# Mutating a minibinder against a Tautonia AMOP domain protein

The target is an AMOP domain-containing protein from Tautonia.

Target sequence: MLSSRMLVTTLALTALPGCAAAGPRRPLADRVVPCPCAVGDLALLPAEHPRIAIDRDPDRATERYHPGARVSYRLFDPDTDPVAGNQCAYDASGSLIPSGPAAGTPDRVSPRRSLLGHWLLDVRPFRRLGWMEYHRRGWAPVSEPCSPGSG

Starting binder sequence: QVSKDTLIEFLQWLAKQIGDKELAAGTKAFKDKGDKKTLITAILKAAERNKQSDAGTASVVDAVKAV

The two are predicted to dock like this:
Amino acid sequence: MLSSRMLVTTLALTALPGCAAAGPRRPLADRVVPCPCAVGDLALLPAEHPRIAIDRDPDRATERYHPGARVSYRLFDPDTDPVAGNQCAYDASGSLIPSGPAAGTPDRVSPRRSLLGHWLLDVRPFRRLGWMEYHRRGWAPVSEPCSPGSG
Amino acid sequence: QVSKDTLIEFLQWLAKQIGDKELAAGTKAFKDKGDKKTLITAILKAAERNKQSDAGTASVVDAVKAV
Repeated sequence: MLSSRMLVTTLALTALPGCAAAGPRRPLADRVVPCPCAVGDLALLPAEHPRIAIDRDPDRATERYHPGARVSYRLFDPDTDPVAGNQCAYDASGSLIPSGPAAGTPDRVSPRRSLLGHWLLDVRPFRRLGWMEYHRRGWAPVSEPCSPGSG
Repeated sequence: QVSKDTLIEFLQWLAKQIGDKELAAGTKAFKDKGDKKTLITAILKAAERNKQSDAGTASVVDAVKAV
């Protein structure tokens, strides 16, 4: 269980037209599948996203990077975006953690697309900036609207 | 593409994340002696142990060869 798929591709950005994507493109929040409000609702995603990949993060990584989360999953749907993905963290009751240090954040580069790219654009910046500044830079959690007390 | 130092930093992080001692040793041999063969072998074995895709693995191998 603890081993993740090691998915490393040549960064699409190294060969893409528009590597000088100096202007903002679509916001990251519009390029990912939003996190469902309950962990059990992850199983519903393939009905609307037939090519979605849903990967459980290793428990050791969840404990290290999302203290207070019970489990986290990564979502990658190439029909939504060929590069970006999302990460969804859930507490012990199975409810989405919507903010704060335990919350999951979108991936500018999904590890399914490129593990090296994911490390360069998501992991290393998160480690250097900390969760608060990382969220402020526009890489904040992205979820469906969740009612208070939803379960 | 990426610098040798950046690639080493990534490989050190990866070896720690997956707990792979052979990858850690291969990374050290590459860092200390430029030993690409030992590192590439370690990468391929780590990918197989973790059931990783061919495309992701090939891109890491290609990065090692390029530096």

All structures here are predicted, and every verdict on binding is computed from them rather than measured.

## 1. E9M

The binder mutant E9M is predicted to bind more weakly than the starting design, which remains the parent sequence. In binder helix 1, E9 lies against target W119 and forms a salt bridge with target R124. Methionine still meets the tryptophan but cannot pair with the arginine, and binder Q17 loses its hydrogen bond to target R64. Nonpolar contact alone seems a poor substitute for glutamate.

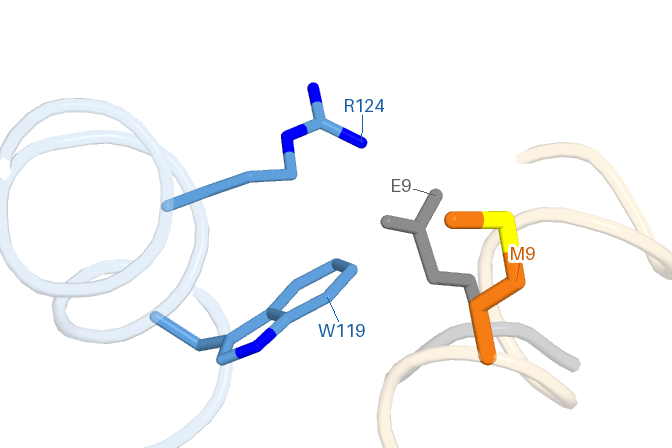
E9M beside target W119 and R124, with the old side chain in gray, the new one in orange and target residues in blue. Each close-up shows one of several predicted models, with close polar atoms joined by dashes; the description keeps to bonds found in a majority of the models.

## 2. V2S+F10P+N50Y+T57R

Predicted binding is far weaker with V2S+F10P+N50Y+T57R, and the mutant cannot be placed reliably. In the parent sequence, F10 nestles against target L115, L116 and W119, while V2 only grazes the target and N50 and T57 make no lasting contact. Proline removes the ring and tends to break helices, making it the likeliest cause, though it is not tested alone.

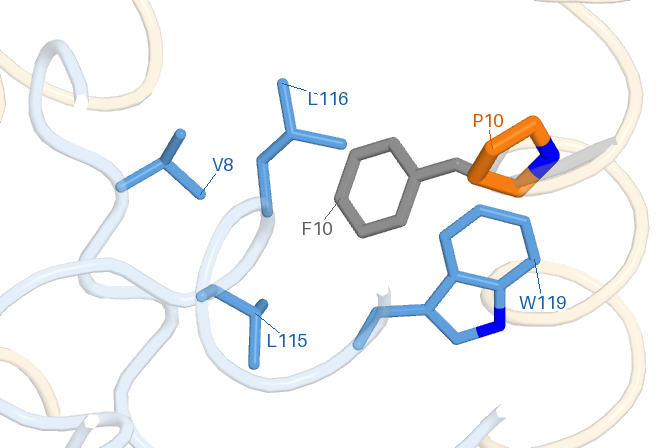
F10P laid onto the parent's pose, with target L115, L116 and W119.

## 3. F10I

F10I is predicted to bind much more weakly. The binder loses the phenyl ring that rests on target L115, L116 and W119, and no dependable complex emerges. Isoleucine is also hydrophobic, but it is smaller and branches near the backbone, so this patch probably selects for shape as well.

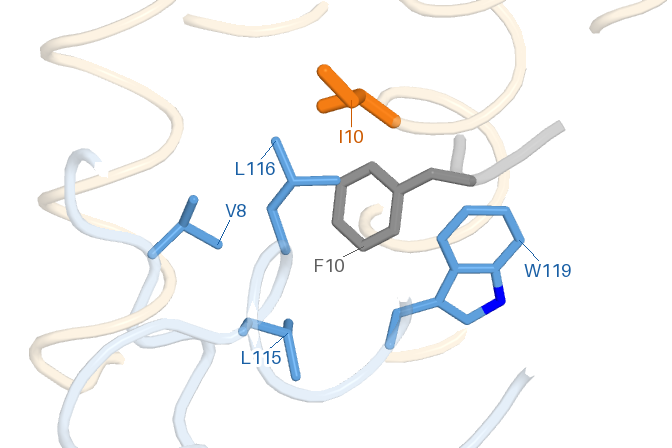
F10I superimposed on the parent's pose, near target L115, L116 and W119.

## 4. E9L

With E9L, the binder is predicted to bind more weakly. Its placement becomes uncertain, so leucine's contacts cannot be read. Like methionine, leucine could in principle cover target W119, but it has no charge to replace the salt bridge between binder E9 and target R124.

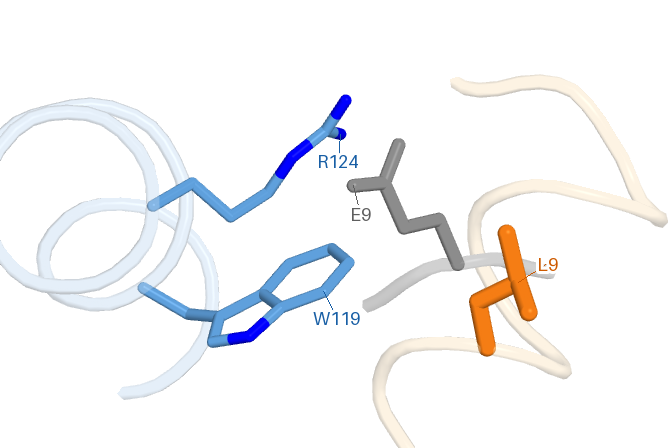
E9L with target W119 and R124.

## 5. A55Q

The A55Q mutant is predicted to bind more tightly and becomes the parent sequence. In binder helix 4, A55 has no consistent partner, whereas glutamine reaches target R113 and lies against it. The longer, polar side chain plausibly adds contact surface that suits a charged target loop.

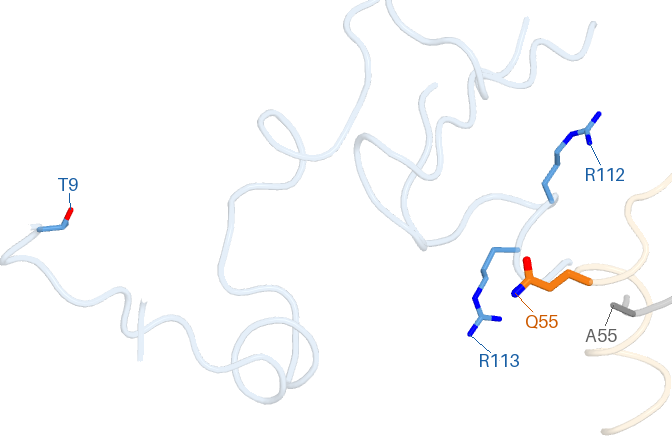
A55Q near target R112 and R113.

## 6. K16E

K16E weakens predicted binding relative to the new parent sequence. In binder helix 1, K16 makes no stable contact, while glutamate forms a salt bridge with target R64. However, the binder shifts, and its S53 loses a hydrogen bond to the backbone of target R112. An attractive charge pair can apparently cost more elsewhere than it gains locally.

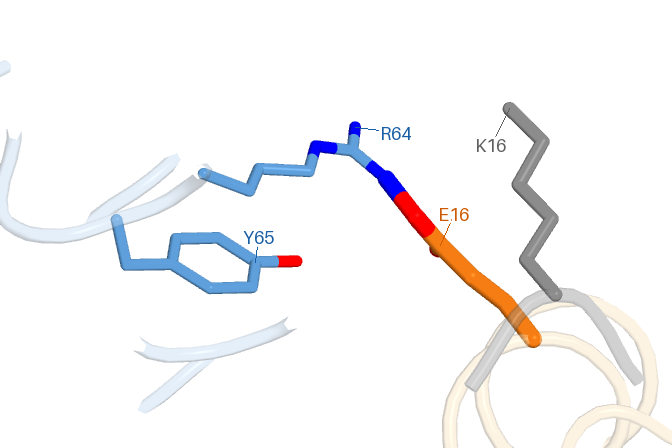
K16E with target R64 and Y65, the old binder laid onto the new pose.

## 7. L7M

L7M is predicted to bind far more weakly. In binder helix 1, L7 has no regular contact with the target, and methionine only brushes target L116. The binder moves, again breaking the bond from its S53 to the target R112 backbone. Leucine may support the binder's own helix packing, but the contacts do not explain so large a loss.

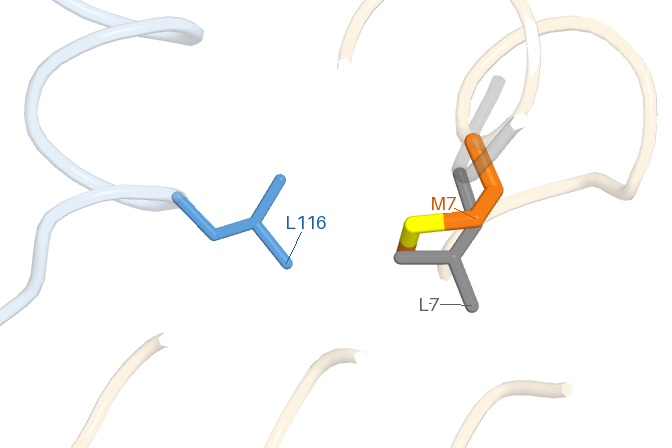
L7M beside target L116.

## 8. I18T

The I18T mutant is predicted to bind much more tightly, and this mutation joins A55Q in the parent sequence. Binder I18 has no persistent target contact, but with threonine the backbone at this position hydrogen-bonds to target R60. In helix 4, binder S59 also gains a hydrogen bond to the backbone of target L116. Since these bonds do not use the threonine hydroxyl, the smaller, more polar residue may act by letting the whole binder seat better.

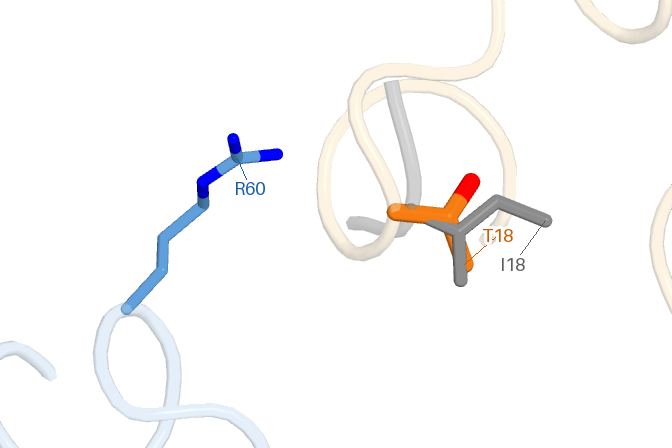
I18T beside target R60.

## 9. E9R+F10H+Q55T+S59T

Much weaker binding is predicted for E9R+F10H+Q55T+S59T, with no trustworthy placement. Every replaced residue touches the target. Binder E9 and F10 meet target W119, binder Q55 meets target R113, and binder S59 hydrogen-bonds to target S114 and the backbone of L115 and L116. A positive charge near arginines, a more polar ring or added branching in helix 4 could each do harm, and their effects cannot be separated.

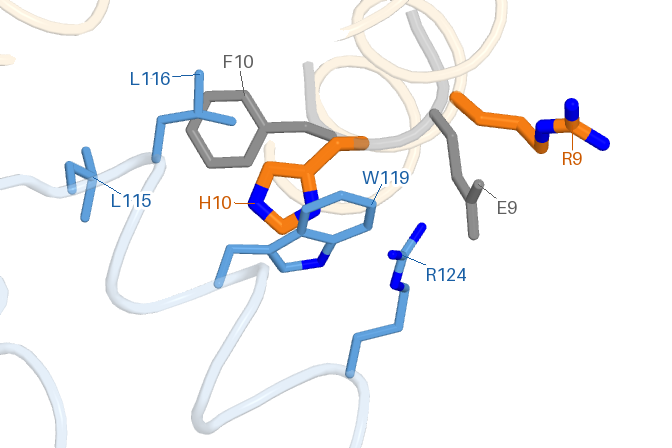
F10H and E9R laid onto the parent's pose, with target L115, L116, W119 and R124.

## 10. E9W

E9W is predicted to bind far more weakly. In the current parent sequence, E9 rests on target W119, while the mutant finds no convincing bound arrangement. Tryptophan may be too bulky here, and like methionine and leucine it removes a negative charge from an arginine-rich neighborhood.

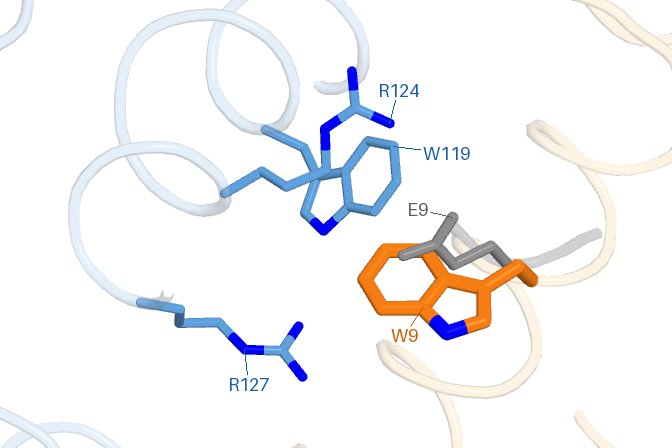
E9W superimposed on the parent's pose, near target W119, R124 and R127.

## 11. V2A+K16M+S53K+A63V

Together, V2A+K16M+S53K+A63V make predicted binding much weaker. Binder M16 touches target A61 and removes a positive charge that now sits near target R64, but binder K53 gives up serine's hold on target R112. Faint contacts from binder positions 2 and 63 also vanish.

The binder shifts, and its T6, E9 and W13 gain contacts with target R124, R127 and L115, respectively. Meanwhile binder F10 and Q52 leave target L115, and Q52 loses its hydrogen bond to the target P111 backbone. Loosening the grip on this stretch seems to outweigh the gains, though no single mutation can be blamed.

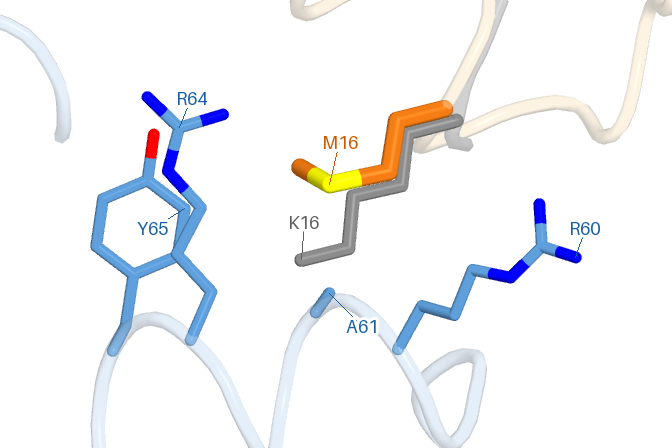
K16M with target R60, A61, R64 and Y65, the old binder laid onto the new pose.

## 12. G19A+S53D+Q55N+G56A

The mutant G19A+S53D+Q55N+G56A is predicted to bind far more weakly. Binder D53 trades a hydrogen bond to the target R112 backbone for a salt bridge with that residue. Binder N55 only skims target R112 and R113, and binder position 19 stays marginal.

Binder G56 makes backbone-to-backbone hydrogen bonds with target R112 and L115, whereas alanine merely presses against them. Binder L14 and Q52 lose contacts too. The added methyl group may hold the backbones apart, although the accompanying mutations leave this unproven.

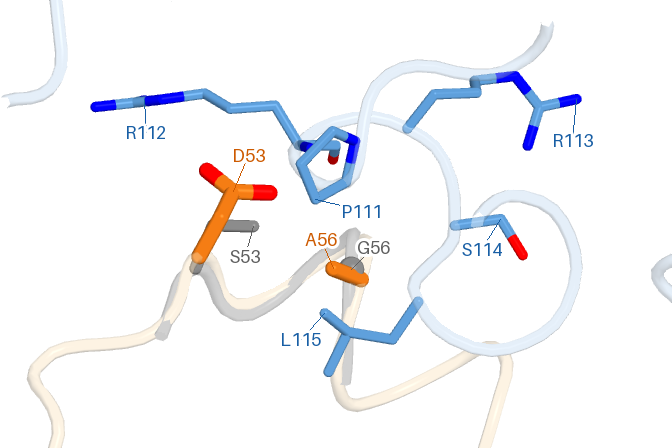
G56A and S53D with target P111 through L115, the old binder laid onto the new pose.

## 13. Q17D

Q17D leaves predicted binding about the same, and the parent sequence is kept. The backbone of binder Q17 hydrogen-bonds to target R60, while aspartate instead forms a salt bridge with target R64. Binder L14 leaves target L115, and binder Q52 loses its bond to target P111. Gains and losses appear to cancel.

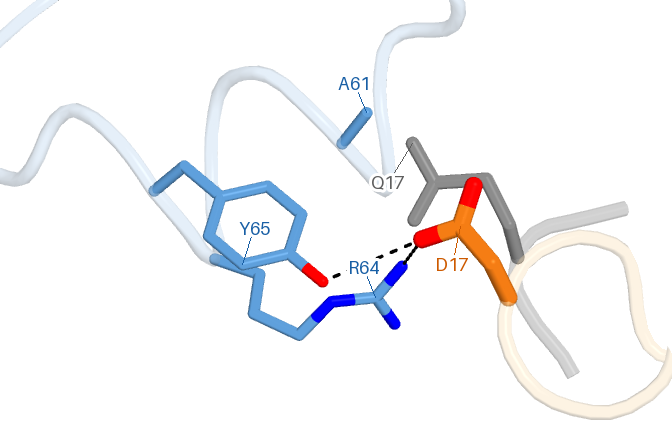
Q17D near target A61, R64 and Y65.

## 14. W13N

Weaker binding is predicted for W13N. In binder helix 1, W13 covers target W119 and V123, and asparagine replaces this packing with a hydrogen bond to target R127. Binder T6, L14 and Q52 also lose contacts. The small, neutral side chain seems to recover only part of what the large ring supplies.

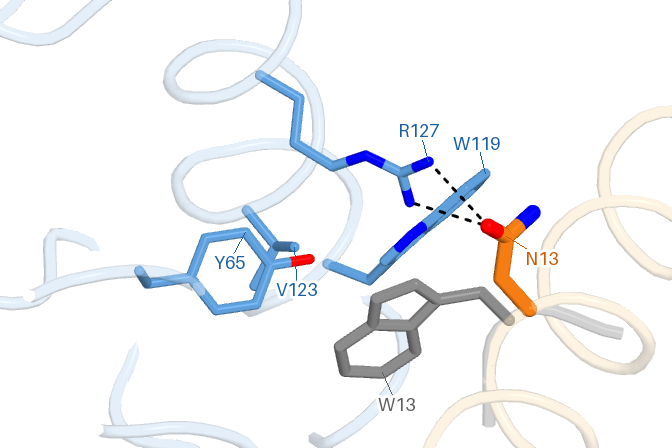
W13N among target Y65, W119, V123 and R127.

## 15. W13Y

The W13Y mutant is predicted to bind much more weakly. Tryptophan's packing against target W119 and V123 gives way to a complex too uncertain to interpret. An aromatic ring alone is apparently not enough, and the contacts do not reveal why tyrosine fares worse than asparagine.

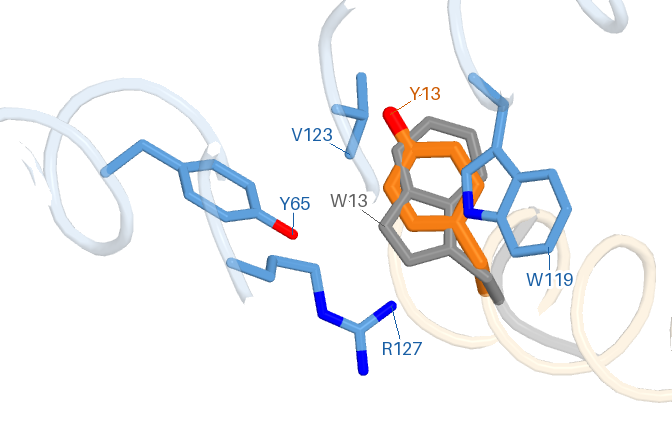
W13Y among target Y65, W119, V123 and R127.

## 16. E9L+L14A+K16R+Q17F

Predicted binding drops sharply with E9L+L14A+K16R+Q17F. Binder L9 still meets target W119, but binder A14 no longer reaches target L115, and binder R16 hardly contacts target R60. Binder F17 settles against target R74, P111 and L115, and binder W13 also gains contact with L115.

In helix 4, binder G56 loses its backbone bonds to target R112 and L115, and binder S59 its bond to target S114. The new hydrophobic packing may compete with helix 4 for this part of the target.

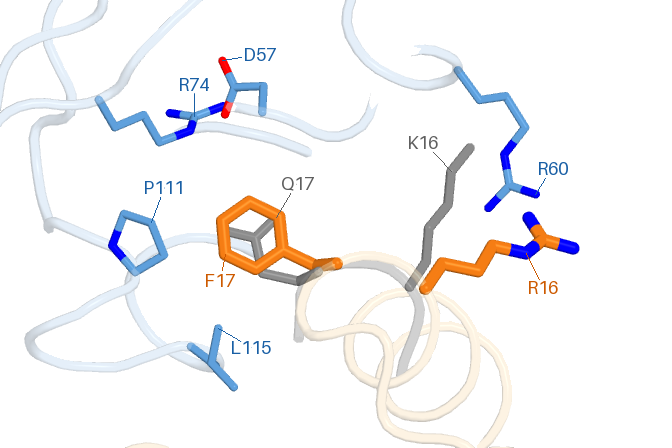
Q17F and K16R with target R60, R74, P111 and L115, the old binder laid onto the new pose.

## 17. T18V

T18V is predicted to bind more weakly. The binder's backbone hydrogen bond to target R60 fades to a glancing contact, binder L14 leaves target L115, and binder S59 loses its bond to the target L116 backbone. Valine has nearly threonine's shape, with a methyl in place of the hydroxyl. Since isoleucine also fares worse than threonine, polarity probably matters here beyond size alone.

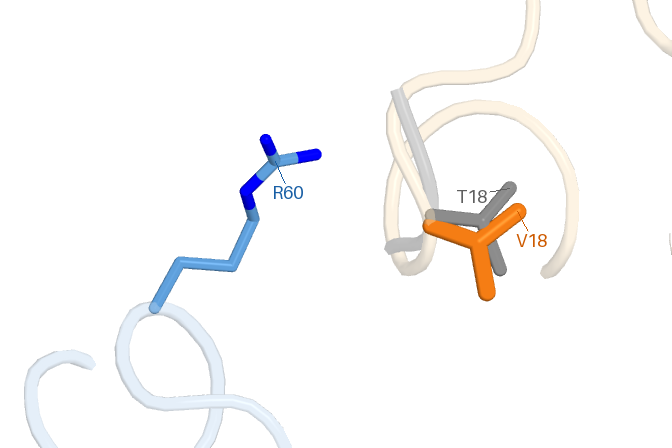
T18V beside target R60.

## 18. F10T

With F10T, the binder is predicted to bind far more weakly and has no well-defined position on the target. Threonine is probably too small and polar to cover target L115, L116 and W119 as phenylalanine does. This agrees with the isoleucine mutant in pointing to a need for a broad, nonpolar ring.

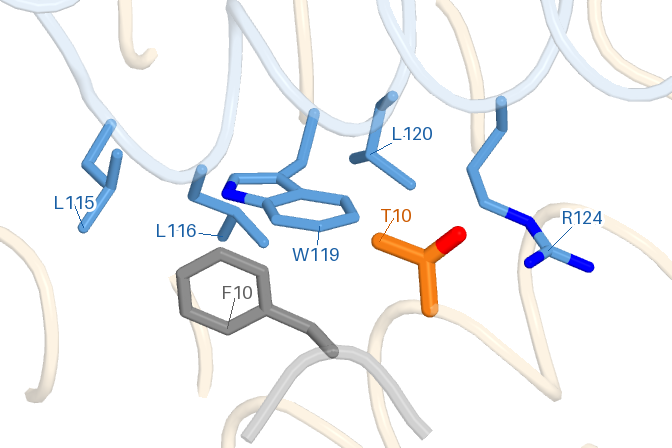
F10T with target L115, L116, W119, L120 and R124.

## 19. W13D+Q17D+Q52F+T57V

The mutant W13D+Q17D+Q52F+T57V is predicted to bind more tightly, and all its mutations are kept. Binder D13 gives up target V123 but still lies against target W119, hydrogen-bonds to it, and forms salt bridges with target R64 and R127. Binder D17 also pairs with R64, touches target A61 and Y65, and hydrogen-bonds to Y65.

Binder F52 stays on target L115 without glutamine's bond to target P111, and binder V57 newly grazes L115 while binder L14 leaves it. Binder V2 gains packing against target L116, and binder E9 a salt bridge with target R127.

Charge may explain why aspartate is accommodated at position 13 when asparagine and tyrosine are not. Still, Q17D alone changes little and the others are not tested singly, so the gain belongs to the combination.

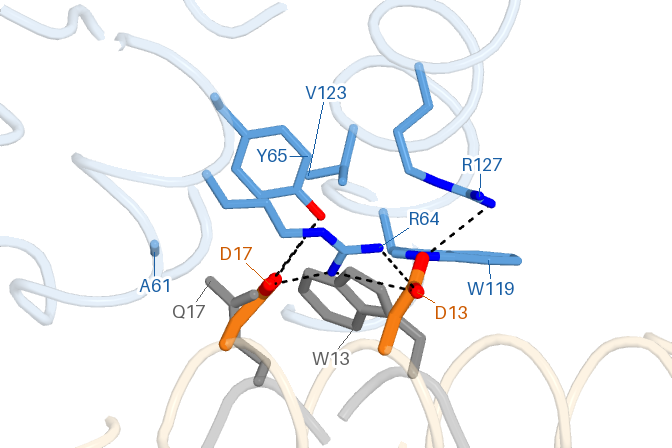
W13D and Q17D with target A61, R64, Y65, W119, V123 and R127.

## What the target wants from a binder

The best design carries W13D+Q17D+I18T+Q52F+A55Q+T57V and is predicted to bind much more tightly than the starting design, with a confidently modelled interface.

Final binder sequence: QVSKDTLIEFLQDLAKDTGDKELAAGTKAFKDKGDKKTLITAILKAAERNKFSDQGVASVVDAVKAV

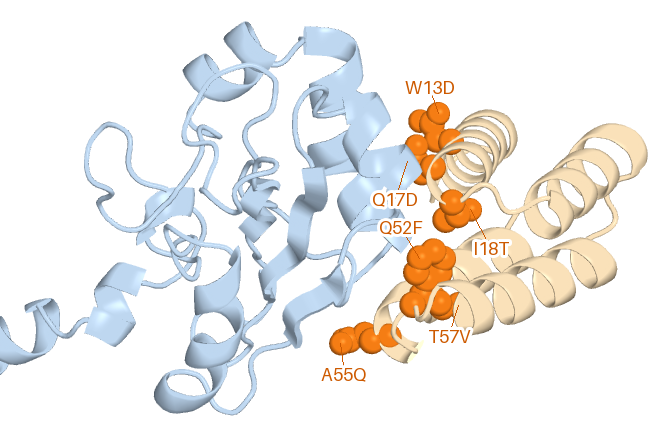
The final complex, with the target in pale blue, the binder in pale orange and side chains that differ from the start as orange spheres.

The predictions favor hydrophobic cover for target L115, L116 and W119. Binder F10 is central, supported by V2, T6, F52 and V60. Around this patch, they favor acidic residues along binder helix 1, with E9 facing target R124 and R127, D13 facing target R64 and R127, and D17 facing target R64. The aspartates are favored as part of a set with binder F52 and V57. At binder position 18, polar threonine is preferred to isoleucine or valine.

The models also favor a close fit to target R112 through L116. Small residues, binder S53, G56 and S59, hydrogen-bond to the target backbone, while the longer binder Q55 reaches target R113.

In the binder, the predictions argue against replacing F10, making position 9 hydrophobic, placing methionine at 7, or using asparagine or tyrosine at 13. They also disfavor new salt bridges or hydrophobic contacts that come at the expense of the hydrogen bonds made by binder S53, G56 and S59.